The target, a death-on-curing family toxin from a type II toxin-antitoxin system of a Candidatus Aenigmatarchaeota archaeon: MKIEYPSVDDIINANKKAVELLRATKAEKHEILAPKYKIEEIIEKAKGCEGSIKKKAAFLLVEINRKHLFASANKRTSFLVSADFLLANEGKIPLKRKEDVKFLIEIREGKRDLEEVIRWLDG

The starting antibody Fv: VH: EVKLVESGGGLVKPGGSLKLSCAASGFTLREYDMSWVRQTADKRLEWVASISTLDKTYYSGSVKGRFTISRDIARNILYLQMSSLRSEDTAMYYCARAFGLAPIFDYWGQGTLVTVSA VL: DVVVTQTPLSLPVSLGDQASISCRSSQSLKFYEGHNFLEWYLQKPGQSPKLLIYKASNRASGVPDRFSGSGSGTDFTLKISRVEAEDLGVYYCFQSYQFPLTFGGGTKLEIK

Here is the predicted structure of the unmutated complex.
């Protein structure tokens, strides 16, 4: 089964959505800090890493946030990209219970580490 | 204090091989993209190769297939394995650290000279 | 490949003069509405190159404010408002926009 990966434009547009639709403050703006090839490196690494769709989603989540590719909304961008990846490849996002909404808020607030995110995505 | 020290340069015949080293201190190679840049006798600068923190490698067209950039994170050493050397590879070879997301070279070593001559 | 072209190749000045160096790129170095990925380096005699300006207009740490970078897209300028003896050497522009990464040919700043 062919895995559908985000494009550079998909990641950039996810930041635009995060800033314009999920705004945390009025000071946030959609501003790209990274050159194109830096975003391409993350996508290529996700393609080359072995593991489940959920492990690839976790890699995208962590790396997009960790690299600080944008001036604002890097955490929300990483979530949108990771969620879109899961939706495209598994047909659903891992929001199975009411407590999942609280977990997403805690990710956005920086209260969850990488291993917690991986476990949550992997089930 | 950030410091980069290149070594391994010397005189080599065309078709030969040489391995350059760049010992890094004051930072870890794990966290920074690294590059090799060379300078010919006419003072022209030419980018040679880069390696990212995700181990993605990039090569100039003039060296692709002949040179290999690599790193040893545990020893904090960057390498350039050069093979099939040509006279046009004669240059001073610098190791450079990229700062931030782009290859913006904020620290350079003092260089090591490679001379390729019959 | 992106080609960056510097002019002039040699720039003779008197101390205290203003100096201006041009760098032109064969294609835009501006990604989306973001940053211009162009740098300026100075190599003083007997030394390694040192970063002066990054992303067209940002001075590197410790660089005096008499150095300024400007420009966008394909045309870029480095200015030195009052040349001092320590400013002499070869200036290089460099595009960090895409691989292969490329330097300009250099501009030698020297005394008349």
């Amino acid at each position: 089964m062919k895995i559908e990966y985000p494009s550079v434009d998909d990641i950039i547009n996810a930041n635009k959505k995060a800033v314009e639709l999920l705004r945390a403050t009025k000071a946030e703006k959609h501003e790209i800090l990274a050159p194109k090839y830096k975003i391409e490196e993350i996508i290529e690494k996700a393609k080359g890493c072995e593991g489940s769709i959920k492990k690839k989603a976790a890699f995208l989540l962590v790396e997009i946030n960790r690299k600080h590719l944008f001036a604002s909304a890097n955490k929300r961008t990483s979530f949108l990209v990771s969620a879109d990846f899961l939706l495209a490849n598994e047909g659903k996002i891992p929001l199975k219970r009411k407590e999942d909404v609280k977990f997403l808020i805690e990710i956005r607030e920086g209260k969850r580490d990488l291993e917690e995110v991986i476990r949550w995505l992997d089930g | 204090e950030v410091k980069l020290v290149e070594s391994g340069g010397g005189l080599v015949k065309p078709g030969g091989s040489l391995k350059l080293s760049c010992a890094a201190s004051g930072f870890t190679l794990r966290e920074y993209d690294m590059s090799w840049v060379r300078q010919t006798a006419d003072k022209r600068l030419e980018w040679v190769a880069s390696i990212s923190t995700l181990d993605k490698t990039y090569y100039s067209g003039s060296v692709k297939g002949r040179f290999t950039i690599s790193r040893d994170i545990a020893r904090n050493i960057l390498y350039l394995q050069m093979s099939s050397l040509r006279s046009e590879d004669t240059a001073m070879y610098y190791c450079a650290r990229a700062f931030g997301l782009a290859p913006i070279f904020d620290y350079w070593g003092q260089g090591t000279l490679v001379t390729v001559s019959a | 490949d992106v080609v960056v072209t510097q002019t002039p190749l040699s720039l003779p000045v008197s101390l205290g003069d203003q100096a201006s160096i041009s760098c032109r790129s064969s294609q835009s170095l501006k990604f989306y509405e973001g940053h211009n990925f162009l740098e300026w380096y100075l190599q003083k005699p007997g030394q390694s190159p040192k970063l002066l300006i990054y992303k067209a207009s940002n001075r590197a740490s410790g660089v005096p404010d008499r150095f300024s970078g400007s420009g966008s897209g394909t045309d870029f300028t480095l200015k030195i408002s009052r040349v001092e003896a320590e400013d002499l050497g070869v200036y290089y522009c460099f595009q960090s926009y895409q691989f292969p990464l490329t330097f300009g040919g250099g501009t030698k700043l020297e005394i008349k």

Numbering runs sequentially along each chain. Antibody residues carry VH or VL, and all others belong to the target. Nothing here has been assayed: the structures and every effect on binding are computed.

The site covers the loop from Glu31 to Pro35, the helix that follows it, the region around Lys67, and a helical patch at Asp9 and Ile12. VH handles most of the charged surface. VH Asp33 and VH Lys56 form salt bridges with Lys38 and Glu44, respectively, and VH Thr53 hydrogen-bonds to Lys67. CDR-L1 lays aromatic side chains over the loop, while CDR-H3 and CDR-L3 meet at Tyr37. Each step mutates the template, meaning the best design so far.

Step 1 changes VH Leu54 to Ile, VH Leu101 to Phe and VL Phe31 to Ala. VH Leu54 rests against Glu41 and Ile42, VH Leu101 against Leu33, Ala34, Lys67 and Leu69, and VL Phe31 against Ile12, Ile32, Pro35 and Lys36. With these mutations, the complex is expected to be far less stable. The variant cannot be placed reliably, so its contacts are unknown. Losing the VL ring could leave a hydrophobic gap, but either VH mutation may contribute.

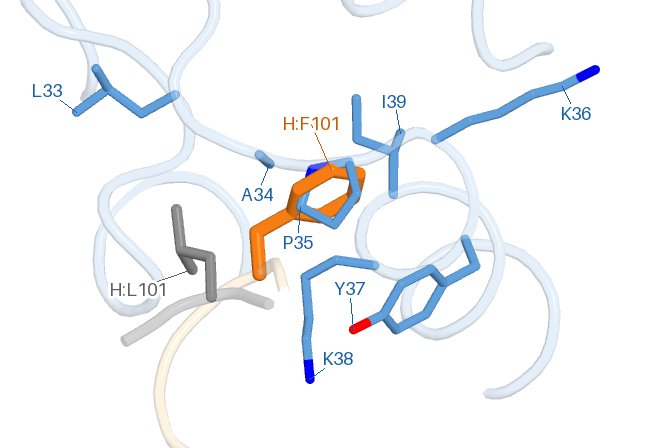
VH Leu101 to Phe, overlaid on the template's pose, with the old side chain gray, the new one orange and target residues Leu33 through Ile39 blue. These views use one predicted model apiece and draw its polar contacts as dashes; a bond that most other predictions lack is treated as absent in the text.

Step 2 changes VH Ser52 to His, VH Ala102 to Asn and VL Phe31 to Val. The serine hydrogen-bonds to Glu41, the alanine touches Pro35, and the phenylalanine spans Ile12 and the loop. Predicted affinity falls sharply. No dependable pose emerges. Valine may be too short to replace the ring, and histidine may crowd Glu41, though the effects cannot be separated.

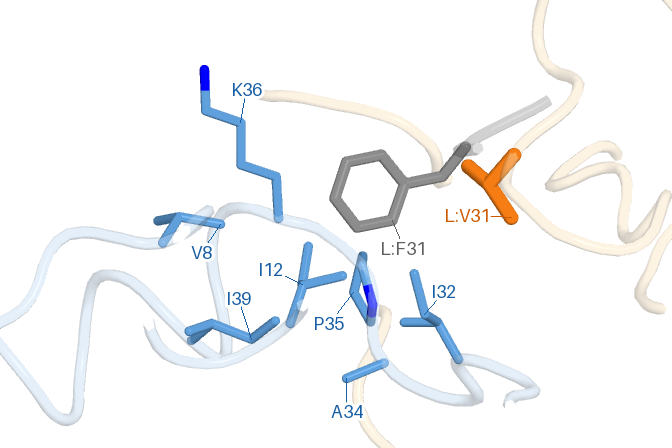
VL Phe31 to Val, overlaid on the template's pose near Ile12, Ile32, Pro35 and Lys36.

Step 3 changes VH Leu101 to Asn, VH Pro103 to Leu and VL Lys55 to Phe. In CDR-H3, the original leucine lies between the loop and the Lys67 region, and the proline meets Tyr37. The CDR-L2 lysine only grazes Leu33. Compared with the template, this variant ranks higher for predicted binding, and all three mutations carry forward.

VH Asn101 keeps the Ala34 contact and hydrogen-bonds to the backbone of Lys67 and His68. VH Leu103 lies against Tyr37 and bonds to it through its own backbone, VL Phe55 stays marginal, and VL Phe37 picks up Leu33. Satisfying polar groups at the interface plausibly helps, but no single mutation can take the credit.

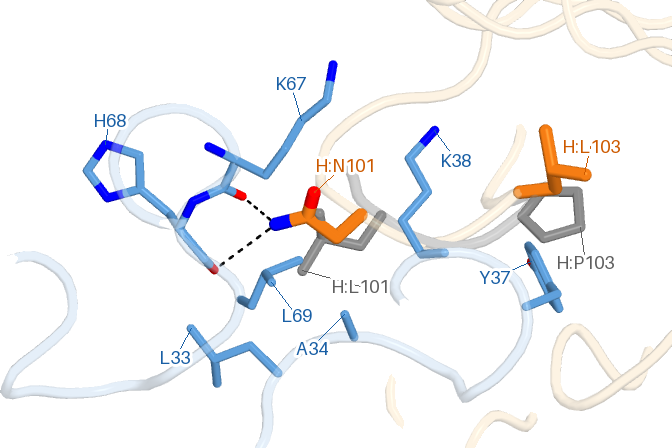
VH Leu101 to Asn and VH Pro103 to Leu, with Ala34, Tyr37, Lys67 and His68.

Step 4 changes VL Gly34 to Met, VL His35 to Asn and VL Phe37 to Ile, all in CDR-L1. The glycine brushes Ile32, the histidine hydrogen-bonds to Glu31 and touches Leu33, and the phenylalanine covers Leu33, Ala34 and Pro35. Together, the mutations greatly decrease modelled affinity. The pose is uncertain, but removing both rings probably strips away surface that fits the target loop.

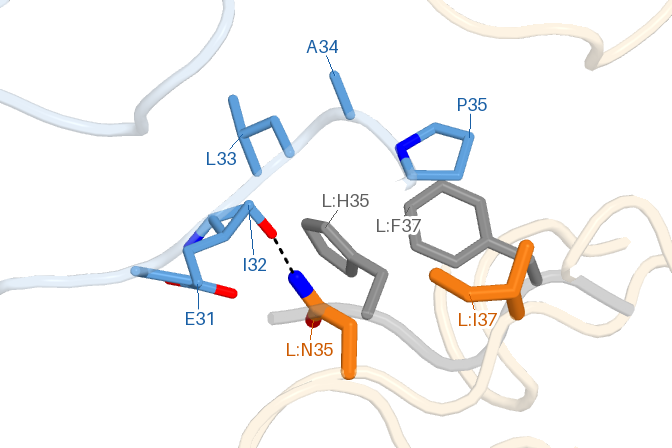
VL His35 to Asn and VL Phe37 to Ile, beside Glu31 through Pro35.

Step 5 changes VL Phe99 to Pro in CDR-L3, where the phenyl ring leans on Tyr37. This is predicted to make a better binder, and it becomes the template. Proline still touches Tyr37, VH Tyr58 now does too, and VH Leu54 reaches Glu63. Meanwhile, VH Leu103 loses its packing against Tyr37, and both it and VL Ser96 lose their backbone hydrogen bonds to that residue. The compact proline may let the interface settle into a fit that outweighs those losses.

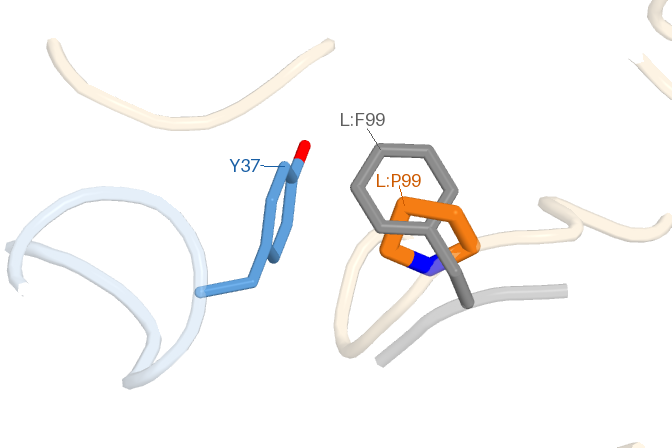
VL Phe99 to Pro, beside Tyr37.

Step 6 changes VL Phe37 to Leu, replacing the ring over Leu33, Ala34 and Pro35. If the antibody takes this mutation, the complex is expected to be less stable. Leucine retains only Pro35. Hydrophobicity alone seems insufficient here, probably because it takes a broad, flat side chain to cover this stretch of loop.

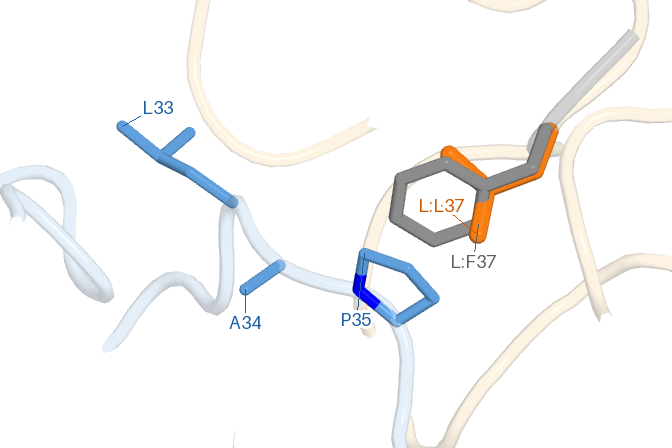
VL Phe37 to Leu, with Leu33, Ala34 and Pro35.

Step 7 changes VH Tyr58 to Ser, VL Tyr32 to Glu and VL Pro99 to Tyr. VH Tyr58 hydrogen-bonds to Glu41 and, like the proline, contacts Tyr37. VL Tyr32 hydrogen-bonds to Asp9 and lies on Ile12 and Ile32. Computed affinity worsens.

VH Ser58 makes no lasting contact. VL Glu32 keeps both isoleucines but brings negative charge close to Asp9. VL Tyr99 touches Tyr37, and the VL Ser96 backbone bond returns. Losing the VH ring and restoring bulk in CDR-L3 are plausible costs, though neither is isolated.

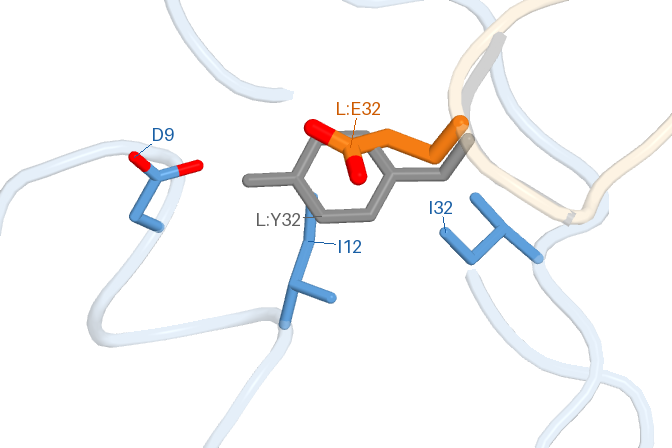
VL Tyr32 to Glu, with Asp9, Ile12 and Ile32.

Step 8 changes VH Ala102 to Asn, at the CDR-H3 contact with Pro35. The variant ranks about level with the template for predicted binding and is not kept. Asparagine holds Pro35 and adds a hydrogen bond to the Leu33 backbone. That bond may only repay the cost of taking the amide out of water.

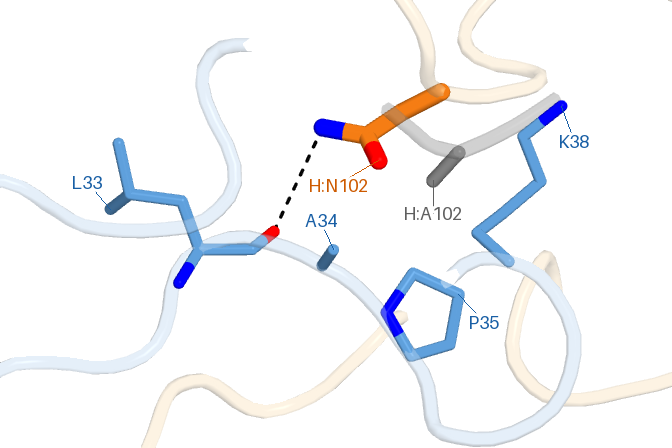
VH Ala102 to Asn, with Leu33, Ala34, Pro35 and Lys38.

Step 9 changes VH Leu54 to Gln, VL Phe31 to Asp and VL Gln98 to Trp. The CDR-H2 leucine now nestles among Ile42, Lys45, Phe59, Glu63 and Lys67, with its backbone bonded to Lys45. The phenylalanine still covers Ile12, Ile32, Pro35 and Lys36, while VL Gln98 skims Tyr37. These mutations greatly reduce predicted affinity. There is no trustworthy pose to inspect, but putting polar groups into two largely nonpolar contacts is a likely cause.

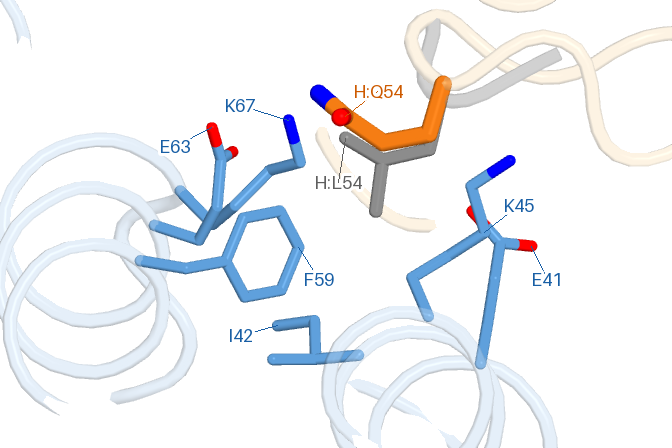
VH Leu54 to Gln, overlaid on the template's pose among Ile42, Lys45, Phe59, Glu63 and Lys67.

Step 10 changes VH Asn101 to Ile, replacing the residue that touches Ala34 and bonds to the backbone of Lys67 and His68. This is predicted to leave binding about unchanged, so asparagine stays. Isoleucine fits against Leu33, Ala34, Lys38, Lys67 and Leu69. Wider nonpolar contact apparently compensates for the missing hydrogen bonds.

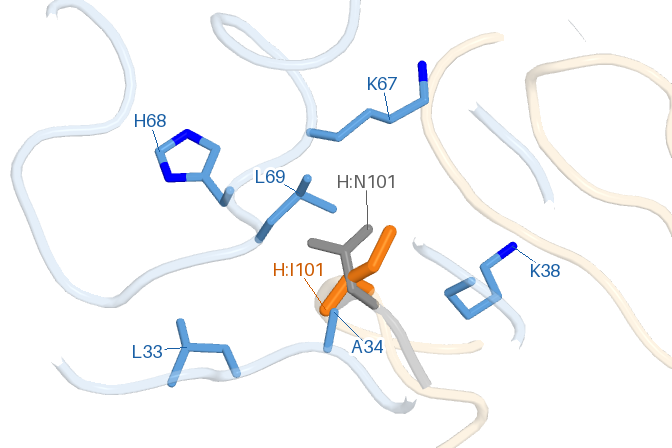
VH Asn101 to Ile, with Leu33, Ala34, Lys38 and Lys67 through Leu69.

Step 11 changes VL Tyr32 to Asn, at the contact with Asp9, Ile12 and Ile32. With this mutation, the modelled complex is about as stable as before, and the template stands. Asparagine keeps only Ile32, suggesting that the Asp9 bond and the Ile12 contact add little net stability.

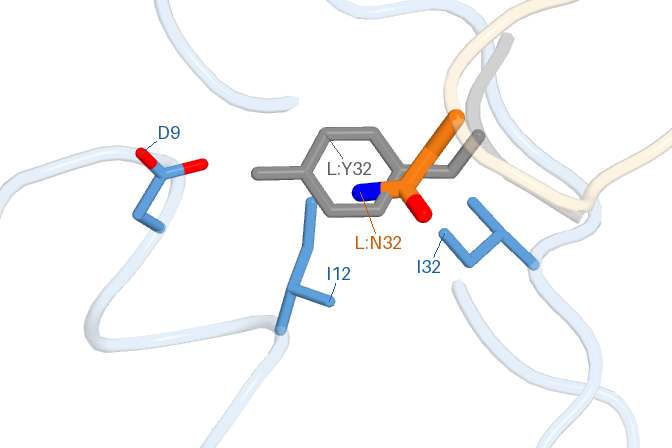
VL Tyr32 to Asn, with Asp9, Ile12 and Ile32.

Step 12 changes VH Asn101 to Leu, VH Phe105 to Leu and VL Tyr32 to Gly. The asparagine bonds to the target backbone, the CDR-H3 phenylalanine has no persistent target contact, and the tyrosine meets Asp9, Ile12 and Ile32. Predicted affinity declines.

VH Leu101 touches Ala34, Lys67, His68 and Leu69 without the hydrogen bonds, and VH Leu105 stays off the target. VL Gly32 scarcely reaches Ile32, and VH Leu54 loses Lys67. Glycine may loosen CDR-L1, or the VH mutations may shift CDR-H3, but the contacts do not settle which matters.

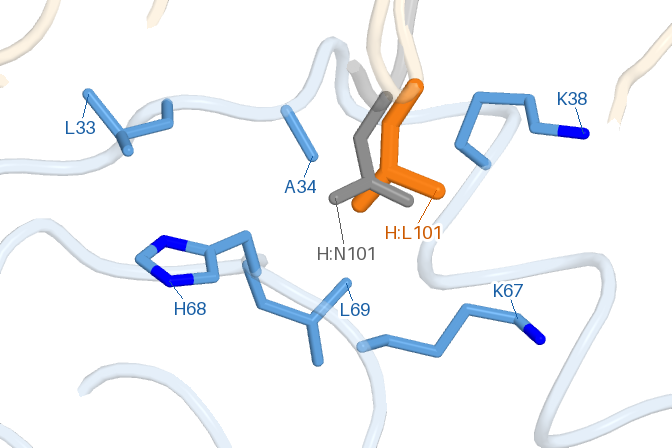
VH Asn101 to Leu, with Leu33, Ala34, Lys38 and Lys67 through Leu69.

Step 13 changes VL Tyr32 to Glu alone, replacing the side chain that bonds to Asp9 and covers Ile12 and Ile32. Against the template, it ranks about equal for computed binding and is not adopted. Glutamate keeps both isoleucine contacts and sits near Asp9, where solvent may screen the repulsion. This points to the other two mutations as the likelier cost in step 7.

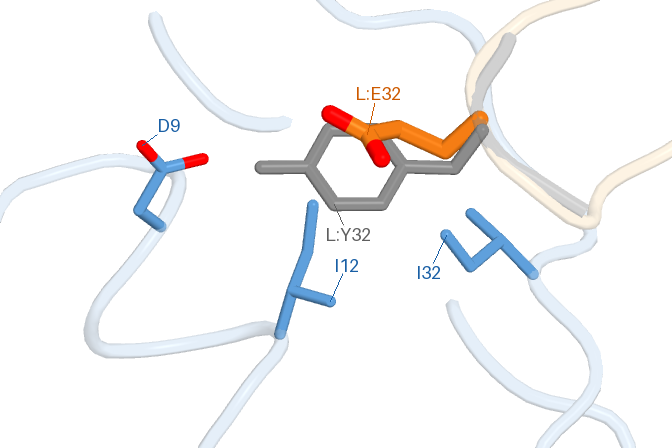
VL Tyr32 to Glu, beside Asp9, Ile12 and Ile32.

Step 14 changes VH Tyr58 to Ser, VL Tyr97 to Leu and VL Pro99 to Tyr. VH Tyr58 engages Tyr37 and Glu41, VL Tyr97 lightly brushes Pro35 and Tyr37, and the proline rests on Tyr37. The result is predicted to be a far poorer binder.

VH Ser58 again falls out of contact, VL Leu97 remains peripheral, and VL Tyr99 meets Tyr37. VH Leu103 and VL Ser96 recover their interactions with Tyr37, but VH Leu54 loses Ile42 and Lys67, and VL Phe37 loses Leu33. Rearranging the surroundings of Tyr37 this way seems to disturb packing across the site.

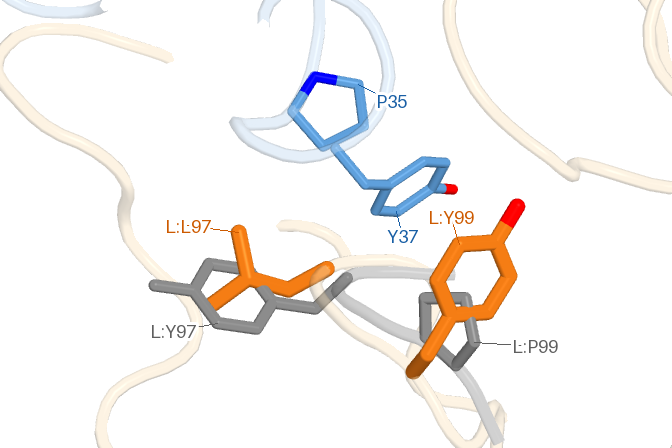
VL Tyr97 to Leu and VL Pro99 to Tyr, with Pro35 and Tyr37.

The best design overall is the template from step 5: VH: EVKLVESGGGLVKPGGSLKLSCAASGFTLREYDMSWVRQTADKRLEWVASISTLDKTYYSGSVKGRFTISRDIARNILYLQMSSLRSEDTAMYYCARAFGNALIFDYWGQGTLVTVSA VL: DVVVTQTPLSLPVSLGDQASISCRSSQSLKFYEGHNFLEWYLQKPGQSPKLLIYFASNRASGVPDRFSGSGSGTDFTLKISRVEAEDLGVYYCFQSYQPPLTFGGGTKLEIK

It carries VH Leu101 to Asn, VH Pro103 to Leu, VL Lys55 to Phe and VL Phe99 to Pro. It is predicted to bind far better than the starting Fv, and its interface is modelled with confidence.

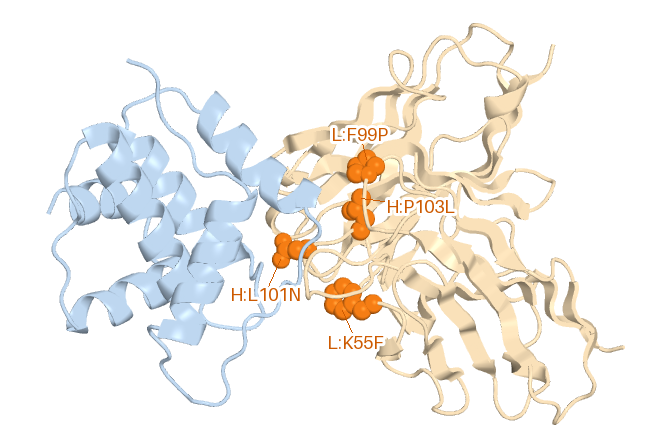
The final complex, with the target pale blue, the antibody pale orange and the side chains that differ from the start as orange spheres.

Against this target, the predictions favor aromatic cover over the Glu31 to Pro35 loop. The case is clearest for VL Phe37, while VL Phe31 and VL His35 look important but are only replaced alongside other residues. Around Tyr37 they favor compact VL Pro99, probably together with VH Tyr58. The preferred design also seats nonpolar VH Leu54 by Ile42 and Phe59, and keeps the polar contacts of VH Asp33, VH Ser52, VH Thr53 and VH Lys56, none of them tested alone.

There is latitude elsewhere: VH 101 accepts Asn or Ile, VH 102 Ala or Asn, and VL 32 Tyr, Asn or Glu. The predictions argue against trimming the other CDR-L1 rings at the interface, putting an aromatic back at VL 99, or giving up packing across the site for extra hydrogen bonds to Tyr37.